# Shaping a minibinder against a bacterial GNAT acetyltransferase

A methionine near the start of the target, a bacterial acetyltransferase of the GNAT family, offers a binder two things at once: a strand backbone to pair with and a nonpolar side chain to cover.

Target sequence: MLQEGFLMRPMQSGKDLLKITHRFLFPWSTPEKTQTIWETYALEQEEGIRTVFVIENQNEILGYGSLLRKSENPTFQGSNIPEVNAIWIDESCRRQGLGKALIQVIECLAIEEGYHQIGIGVGLYQDYGPAQRLYFQLGYIPDGNGITYKGAITKPGESYPLDDDLLLWLVKPLAKT

Starting minibinder, 64 residues: GKISLKALEVLKSGGYLFLKPEDGKLLLAYLPVPPDTTEEEIEKREREKFKNMPDDPDLVVEDD

Computed backbone of the complex, before any changes:
């Protein structure tokens, strides 16, 4: 019997969907929103638009992350830049390299599929600080188009809520060999 | 330091990556899945085989 360690694998939508929707009651969401989101992700994976990877230990999902091939950022979509999307690691197992491993698997998949760049949208309030540091350390840099709110480029002098929809977009070139 | 295409081959074949944090490092092993073997049985056997002894240097170290 393994005492310590994690398994990483692609999401199995029927089996994993129940685990995810029953376990994750995030303070920023509701159970109905969580179920709707994950039903959408499952459909996107079935259609080839998204590949979700999960991290588990002892039959419990403790992390996940996606390659989203059709980015929600219109600039990325128009430039054929796929997105690292829906990244999360349970608080109990953070700072052990699991997030880096997850991102690296996603990047490797994007390289295999012939993409030349990959991007990510990262939040701006304090809780996103460690994620920002990780992405910069992995070679992601700002895309140069500023901050978006709910997908729209923000305008000087206007006010926006500091919530999960206020994003800085980062990009990273992918090695061809 | 990157995850190799071998990791993707294993994952696409229905296998798993085994990730073990140890002494500030993340050790990696690959758990291929034979046909007709249950997921739980495969996980148990490969974890026991690779316990404390990684065999792939492609995903090695993350110092926090």
């Amino acid at each position: 019997m393994l005492q310590e360690g994690f398994l990483m694998r692609p999401m199995q939508s029927g089996k994993d969907l129940l685990k995810i929707t029953h376990r994750f009651l995030f303070p920023w969401s509701t159970p109905e929103k969580t179920q709707t989101i994950w039903e959408t992700y499952a459909l996107e994976q079935e259609e080839g638009i998204r590949t979700v990877f999960v991290i588990e230990n002892q039959n419990e999902i403790l992390g996940y992350g996606s390659l989203l091939r059709k980015s929600e950022n219109p600039t990325f979509q128009g430039s054929n830049i796929p997105e690292v999307n829906a990244i999360w690691i349970d608080e109990s197992c953070r700072r052990q390299g699991l997030g880096k491993a997850l991102i690296q698997v996603i990047e490797c998949l994007a390289i295999e599929e012939g993409y030349h760049q990959i991007g990510i949208g990262v939040g701006l309030y304090q809780d996103y600080g460690p994620a920002q540091r990780l992405y910069f350390q992995l070679g992601y840099i700002p895309d140069g188009n500023g901050i978006t709110y709910k997908g729209a480029i923000t305008k000087p002098g206007e006010s926006y809520p500091l919530d999960d929809d206020l994003l800085l977009w980062l990009v990273k070139p992918l090695a061809k060999t | 330091g990157k995850i190799s295409l071998k990791a993707l081959e294993v994952l696409k074949s229905g296998g798993y990556l085994f990730l073990k944090p140890e002494d500030g490092k993340l050790l990696l092993a690959y758990l291929p899945v034979p046909p007709d073997t249950t997921e739980e049985e495969i996980e148990k056997r490969e974890r026991e085989k690779f316990k404390n002894m990684p065999d792939d240097p492609d995903l090695v170290v993350e110092d926090d």

That methionine is M8. Binder L17 and L19 form backbone hydrogen bonds with target M8 and F6, while the binder's opening loop and first helix meet the target helix spanning L98 to E112. All structures and binding outcomes here are computed by a model, not measured. Mutations always refer to the binder, and each step starts from the running best and is compared with it.

## Step 1: L8V

Binder L8, in the first helix, rests against target C108, L109 and E112. With valine there, predicted binding is stronger, and the variant becomes the running best. V8 touches the same residues, but the binder shifts and its L5 gains target I111 and E112. The shorter side chain may let the helix settle more favorably.

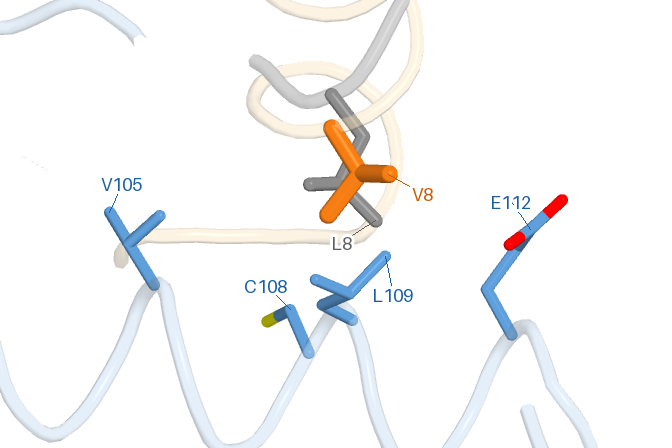
L8V beside target V105, C108, L109 and E112, with the old side chain gray, the new one orange and target residues blue. Here and below, any dashes link polar atoms that lie close in one sampled model; the discussion ignores those that don't recur across predictions.

## Step 2: P21Y+L26Y+D63N

On the binder's strands, P21 meets target F6 and Q96, L26 covers target G97 and L98, and D63 has no lasting partner. The combination is predicted to be severely damaging and is dropped. No reliable bound arrangement emerges, perhaps because the two tyrosines need more room than this surface allows.

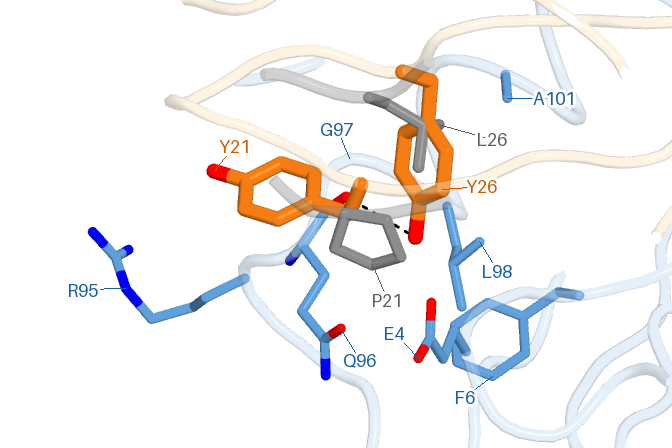
L26Y and P21Y near target F6, Q96, G97 and L98.

## Step 3: K12R+L19W+L26V

Binder K12 forms a salt bridge with target E112, L19 pairs with target F6 and touches M8 and L98, and L26 lies over target G97 and L98. Predicted affinity decreases sharply, so the running best stands. The model cannot place this binder with confidence. Crowding by tryptophan is plausible, although none of the mutations is tested alone.

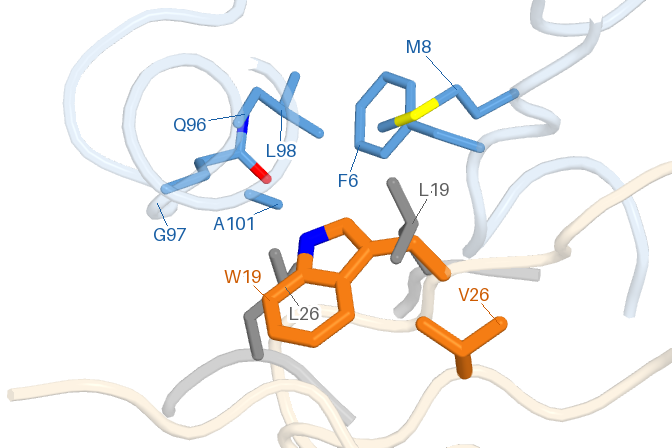
L19W and L26V with target F6, M8, G97 and L98.

## Step 4: E46I+R47K+D64I

In the running best, neither E46 and R47 of the second helix nor the terminal D64 holds a steady target contact. The variant is a far better predicted binder and is carried forward. I46 and nearby E43 reach target L2, I64 lies against target Q96 and G97, and K47 stays free. Exchanging two carboxylates for nonpolar groups probably extends the buried surface, though the credit cannot be divided.

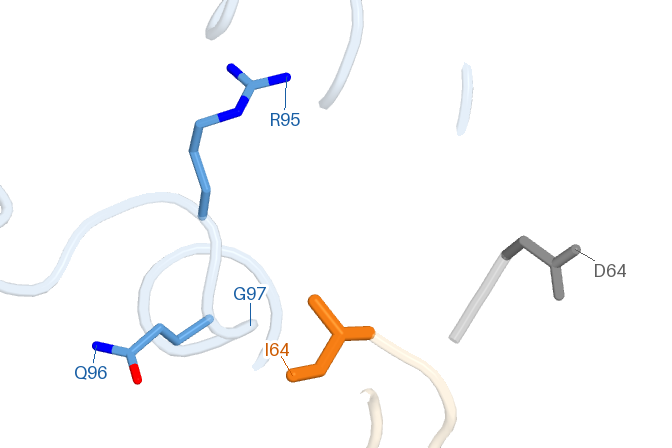
D64I near target R95, Q96 and G97, with the old binder superimposed on the new pose.

## Step 5: Y16I+L28I+E62I

These positions occupy three different binder strands. Y16 contacts target L7 and R9, L28 has no regular partner, and E62 grazes target K100 and Q104. Predicted affinity increases, and all three mutations are kept. I16 retains only L7, I28 brushes target A101, and I62 settles against K100 and A101. Binder I3 also gains a backbone hydrogen bond to Q104. These additions may outweigh the lost R9 contact.

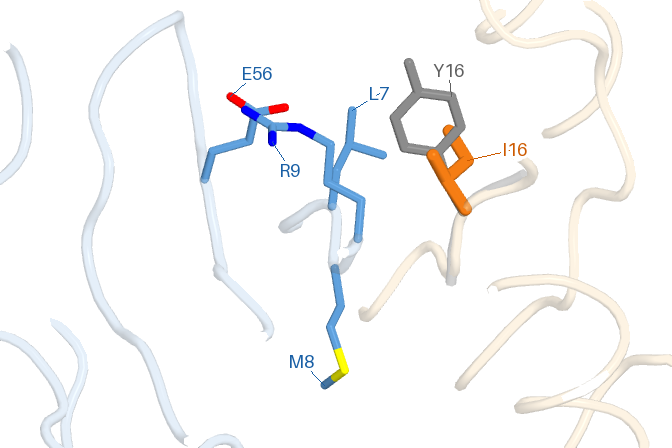
Y16I beside target L7, M8, R9 and E56.

## Step 6: I16Y+F18V

Along the binder's first strand, I16 touches target L7, and F18 spreads over target L2, G5 and L7. Restoring the tyrosine while shrinking the phenylalanine is predicted to be advantageous, giving a new running best. Y16 regains target R9, and V18 keeps only L7. Binder I46 and F50 now reach L7 too, and F50 meets G5, suggesting that valine makes room for the second helix. Either mutation could supply the gain.

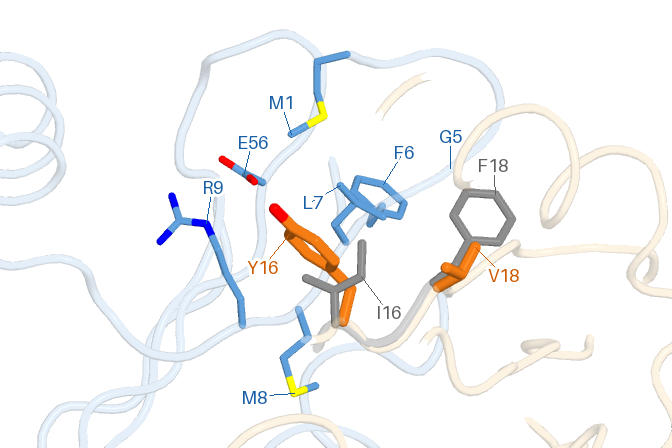
F18V and I16Y with target G5, L7 and R9.

## Step 7: L5P

Binder L5, early in the first helix, covers target C108, I111 and E112. Predicted binding is much weaker with proline, so leucine stays. P5 makes only a glancing contact with E112. Its compact ring probably cannot span the patch, and it may also alter the start of the helix.

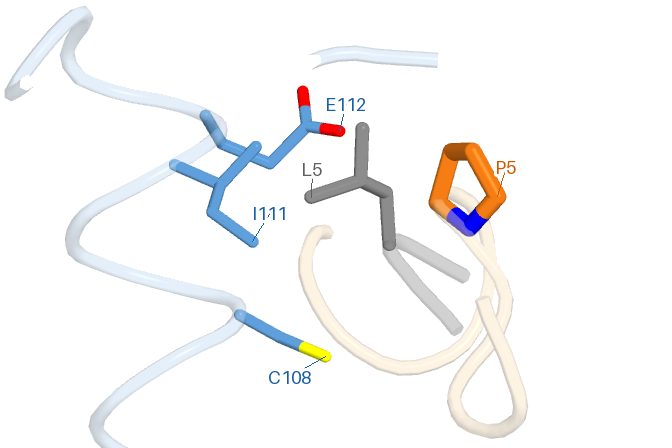
L5P opposite target C108, I111 and E112.

## Step 8: I3V+L11I+L19G

Binder I3 sits against target A101, Q104 and V105, and L11 against target P10 and F53. L19 pairs with target F6 and also touches L7, M8 and L98. The result is a far poorer predicted binder and is set aside. The binder moves, and none of the three new residues holds a contact. Glycine is a likely contributor, since it removes a side chain and loosens the strand, but its effect is not isolated.

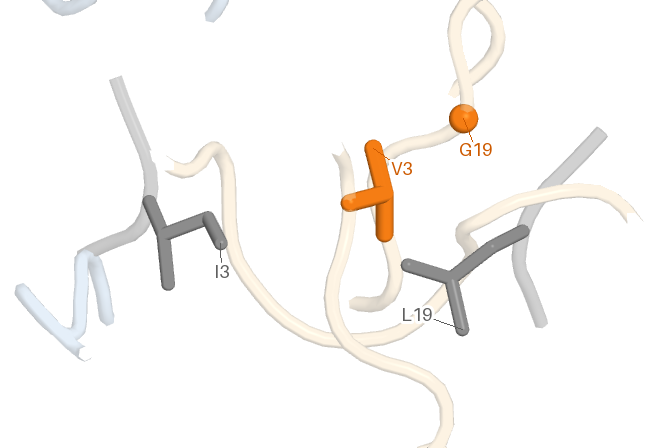
L19G and I3V, with the old binder superimposed on the new pose.

## Step 9: V8M

Binder V8 now contacts target C108 and L109. Methionine is predicted to be tolerated, with no clear gain, and valine is retained. The longer side chain adds target V105 and E112. Its flexibility may help it fit, but touching more residues does not necessarily improve a design.

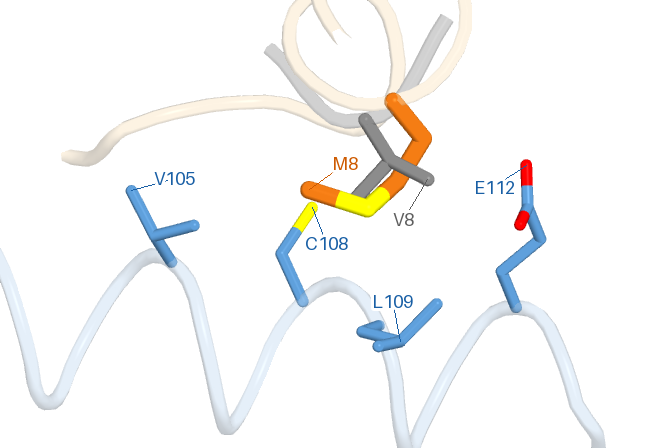
V8M among target V105, C108, L109 and E112.

## Step 10: I3M+I62Y

Both isoleucines meet the target helix, I3 at A101, Q104 and V105, and I62 at K100 and A101. Predicted affinity decreases greatly, and the pair is discarded. Binder M3 loses both the packing and the backbone hydrogen bond to Q104, while Y62 touches Q104 alone. This stretch seems to suit compact branched side chains, although either mutation could dominate.

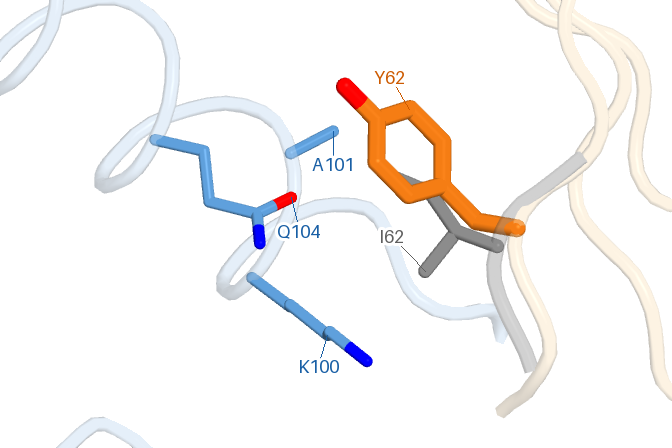
I62Y beside target K100, A101 and Q104.

## Step 11: I64S

The binder's terminal I64 leans on target loop residues R95 and Q96. With serine, predicted binding is about the same, and isoleucine remains. S64 still touches Q96 and hydrogen bonds to its backbone, so a polar interaction may compensate for the lost packing.

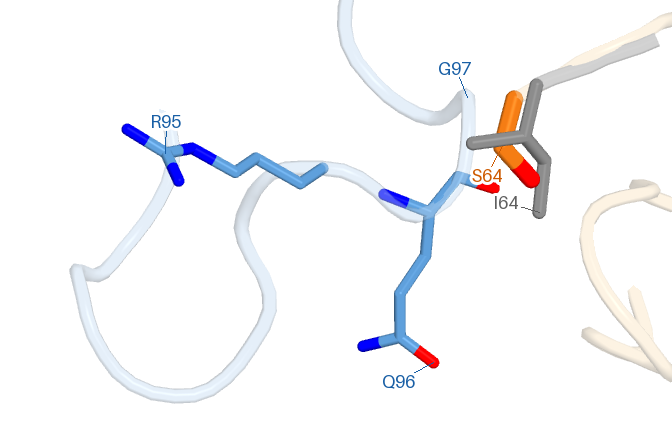
I64S at target R95, Q96 and G97.

## Step 12: L5Y+Y16E

Binder L5 lies across target C108, I111 and E112, and Y16 across target L7 and R9. Together the mutations are predicted to be highly damaging, and neither is kept. Y5 loses C108. E16 keeps both partners but sits close to target E56, and the binder's second helix loses its hold on L7. Repulsion between the glutamates, a poorly fitting ring at position 5, or both could be responsible.

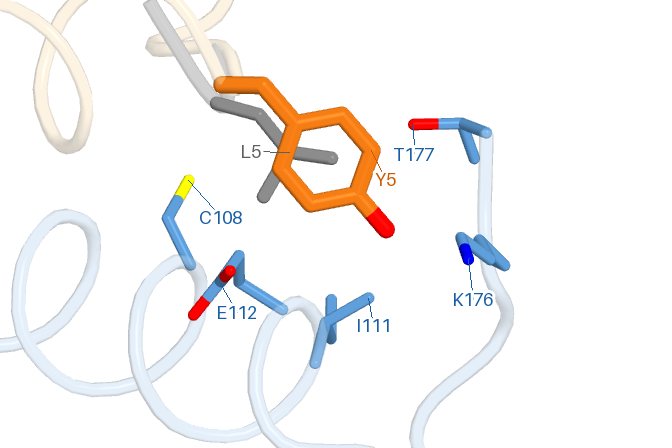
L5Y near target C108, I111 and E112.

## Step 13: F50W+I64A

From the second helix, binder F50 covers target G5, F6 and L7, while I64 meets target R95 and Q96. Predicted affinity hardly changes, leaving the running best in place. W50 contacts target L2 and G5, and A64 keeps Q96. The larger ring appears to trade one nonpolar patch for another.

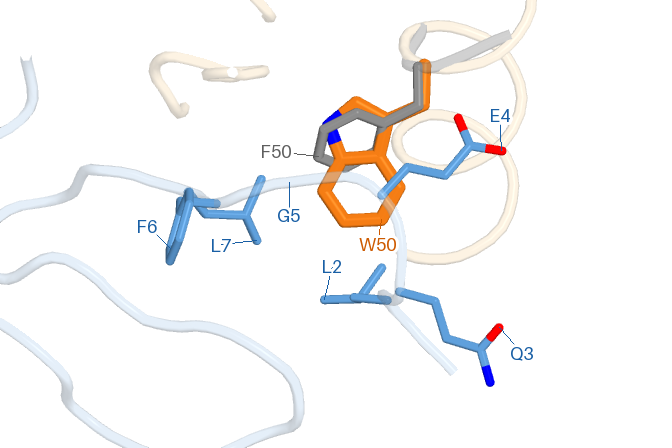
F50W alongside target residues L2 to L7.

## Step 14: L17I+A29V+T38E

Binder L17 engages target M8 through both backbone pairing and packing, whereas A29 and T38 have no stable contacts. The set is predicted to be tolerated but is not adopted. I17 preserves both interactions, as might be expected of a nonpolar residue that favors strands. Binder I62 loses target A101 and I64 loses target R95, at no evident net cost.

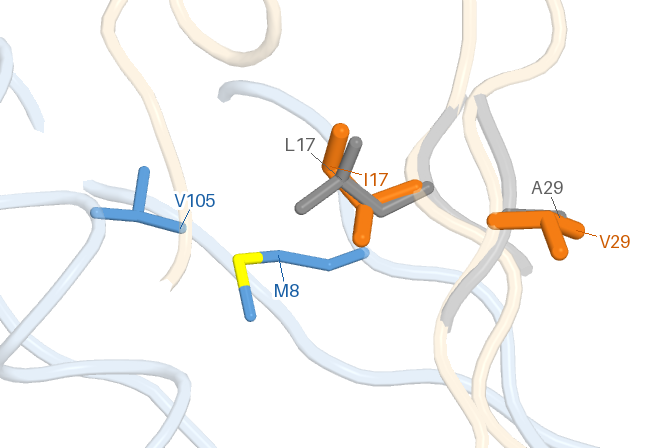
L17I and A29V with target M8 and V105.

## Step 15: P21W+D63E

Binder P21 touches target F6 and Q96, and D63 now has a backbone hydrogen bond to target K100. The variant is a comparable predicted binder, so the running best is unchanged. W21 keeps only Q96, and E63 just skims K100. A large ring can thus fit at position 21, hinting that the loss in step 2 owes more to L26Y or D63N.

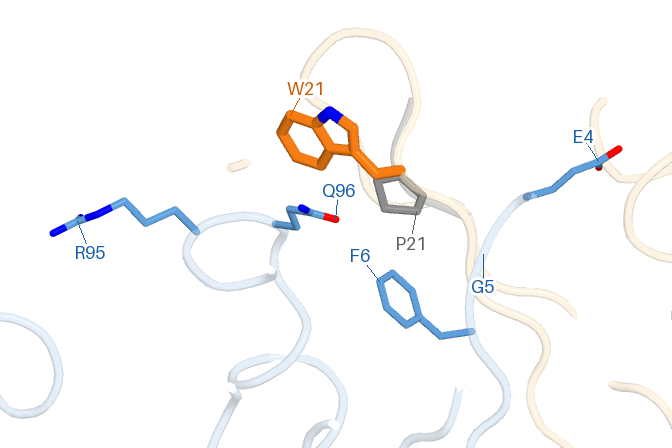
P21W near target E4, F6, R95 and Q96.

## Step 16: S4E

Binder S4, in the opening loop, makes only slight contact with target C108. Predicted binding is essentially unaltered by glutamate, and serine stays. The new side chain is just as marginal to the interface, probably leaving its charge in water.

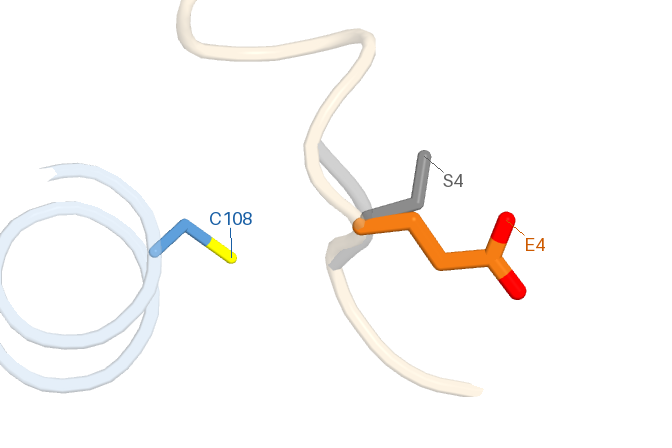
S4E next to target C108.

## Step 17: D63K

This mutation reverses the charge of D63, the third-strand residue with a backbone hydrogen bond to target K100. Predicted binding is far weaker, and aspartate is retained. The model finds no convincing complex, so contacts cannot explain the loss. Since glutamate is accepted in step 15, a negative charge may be useful near K100, where lysine could be repelled.

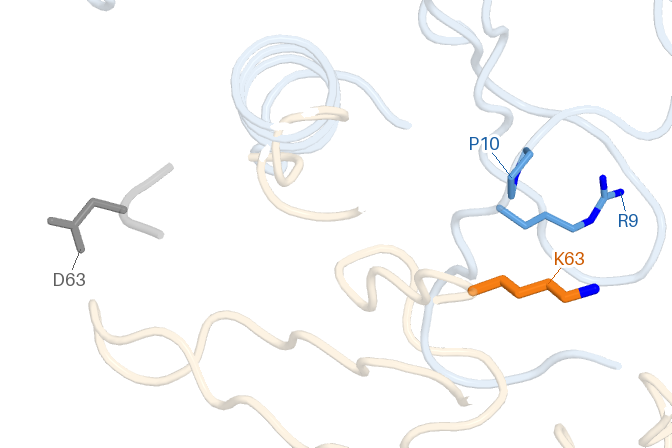
D63K with target R9 and P10, the variant superimposed on the earlier design's pose.

## Step 18: L17P+I62T+I64L

Binder L17 pairs with target M8, I62 rests on target K100 and A101, and I64 on target R95 and Q96. The trio is predicted to be very damaging and is rejected. Its placement on the target is uncertain. Proline lacks the amide hydrogen used in strand pairing, making L17P the leading suspect, though the other mutations may contribute.

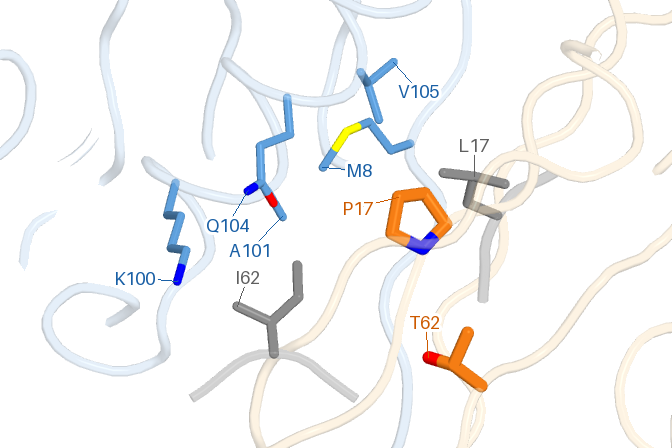
L17P and I62T with target M8, K100 and A101.

## What this target wants from a binder

The best design overall comes from step 6. It carries L8V+F18V+L28I+E46I+R47K+E62I+D64I, has a confidently modelled interface, and is a far better predicted binder than the start.

Final sequence: GKISLKAVEVLKSGGYLVLKPEDGKLLIAYLPVPPDTTEEEIEKRIKEKFKNMPDDPDLVVIDI

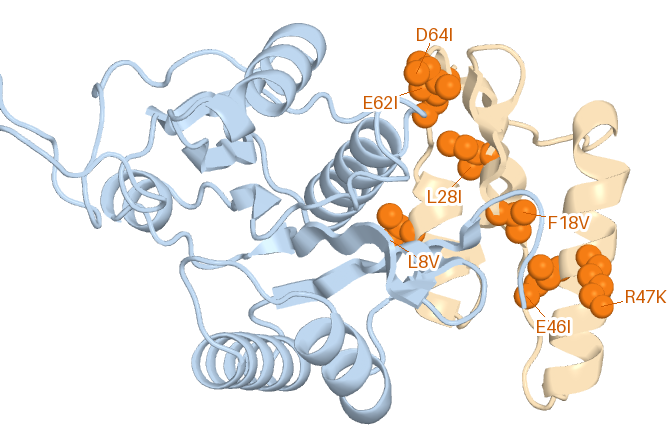
The final complex, with the target pale blue, the binder pale orange and side chains that differ from the start as orange spheres.

The predictions favor a binder strand paired with target F6 and M8, with leucine or isoleucine at binder position 17 and leucine at 19. Around it, Y16, a small V18, I46 and an aromatic residue at 50 cover the target surface near L7. Binder L11 meets target P10 and F53, and L26 meets G97 and L98.

Against the target helix, they favor aliphatic side chains: I3, L5, I62 and valine or methionine at 8. An acidic residue at 63 suits the neighborhood of target K100, while binder K12 and K20 form salt bridges with target E112 and E4. Binder positions 4, 21 and 64 appear more permissive.

The predictions argue most directly against proline at 5 and lysine at 63. With less certainty, because these mutations come in groups, they also disfavor proline or glycine in the pairing strand, methionine at 3, large rings at 5, 19, 26 or 62, and an acid at 16 near target E56.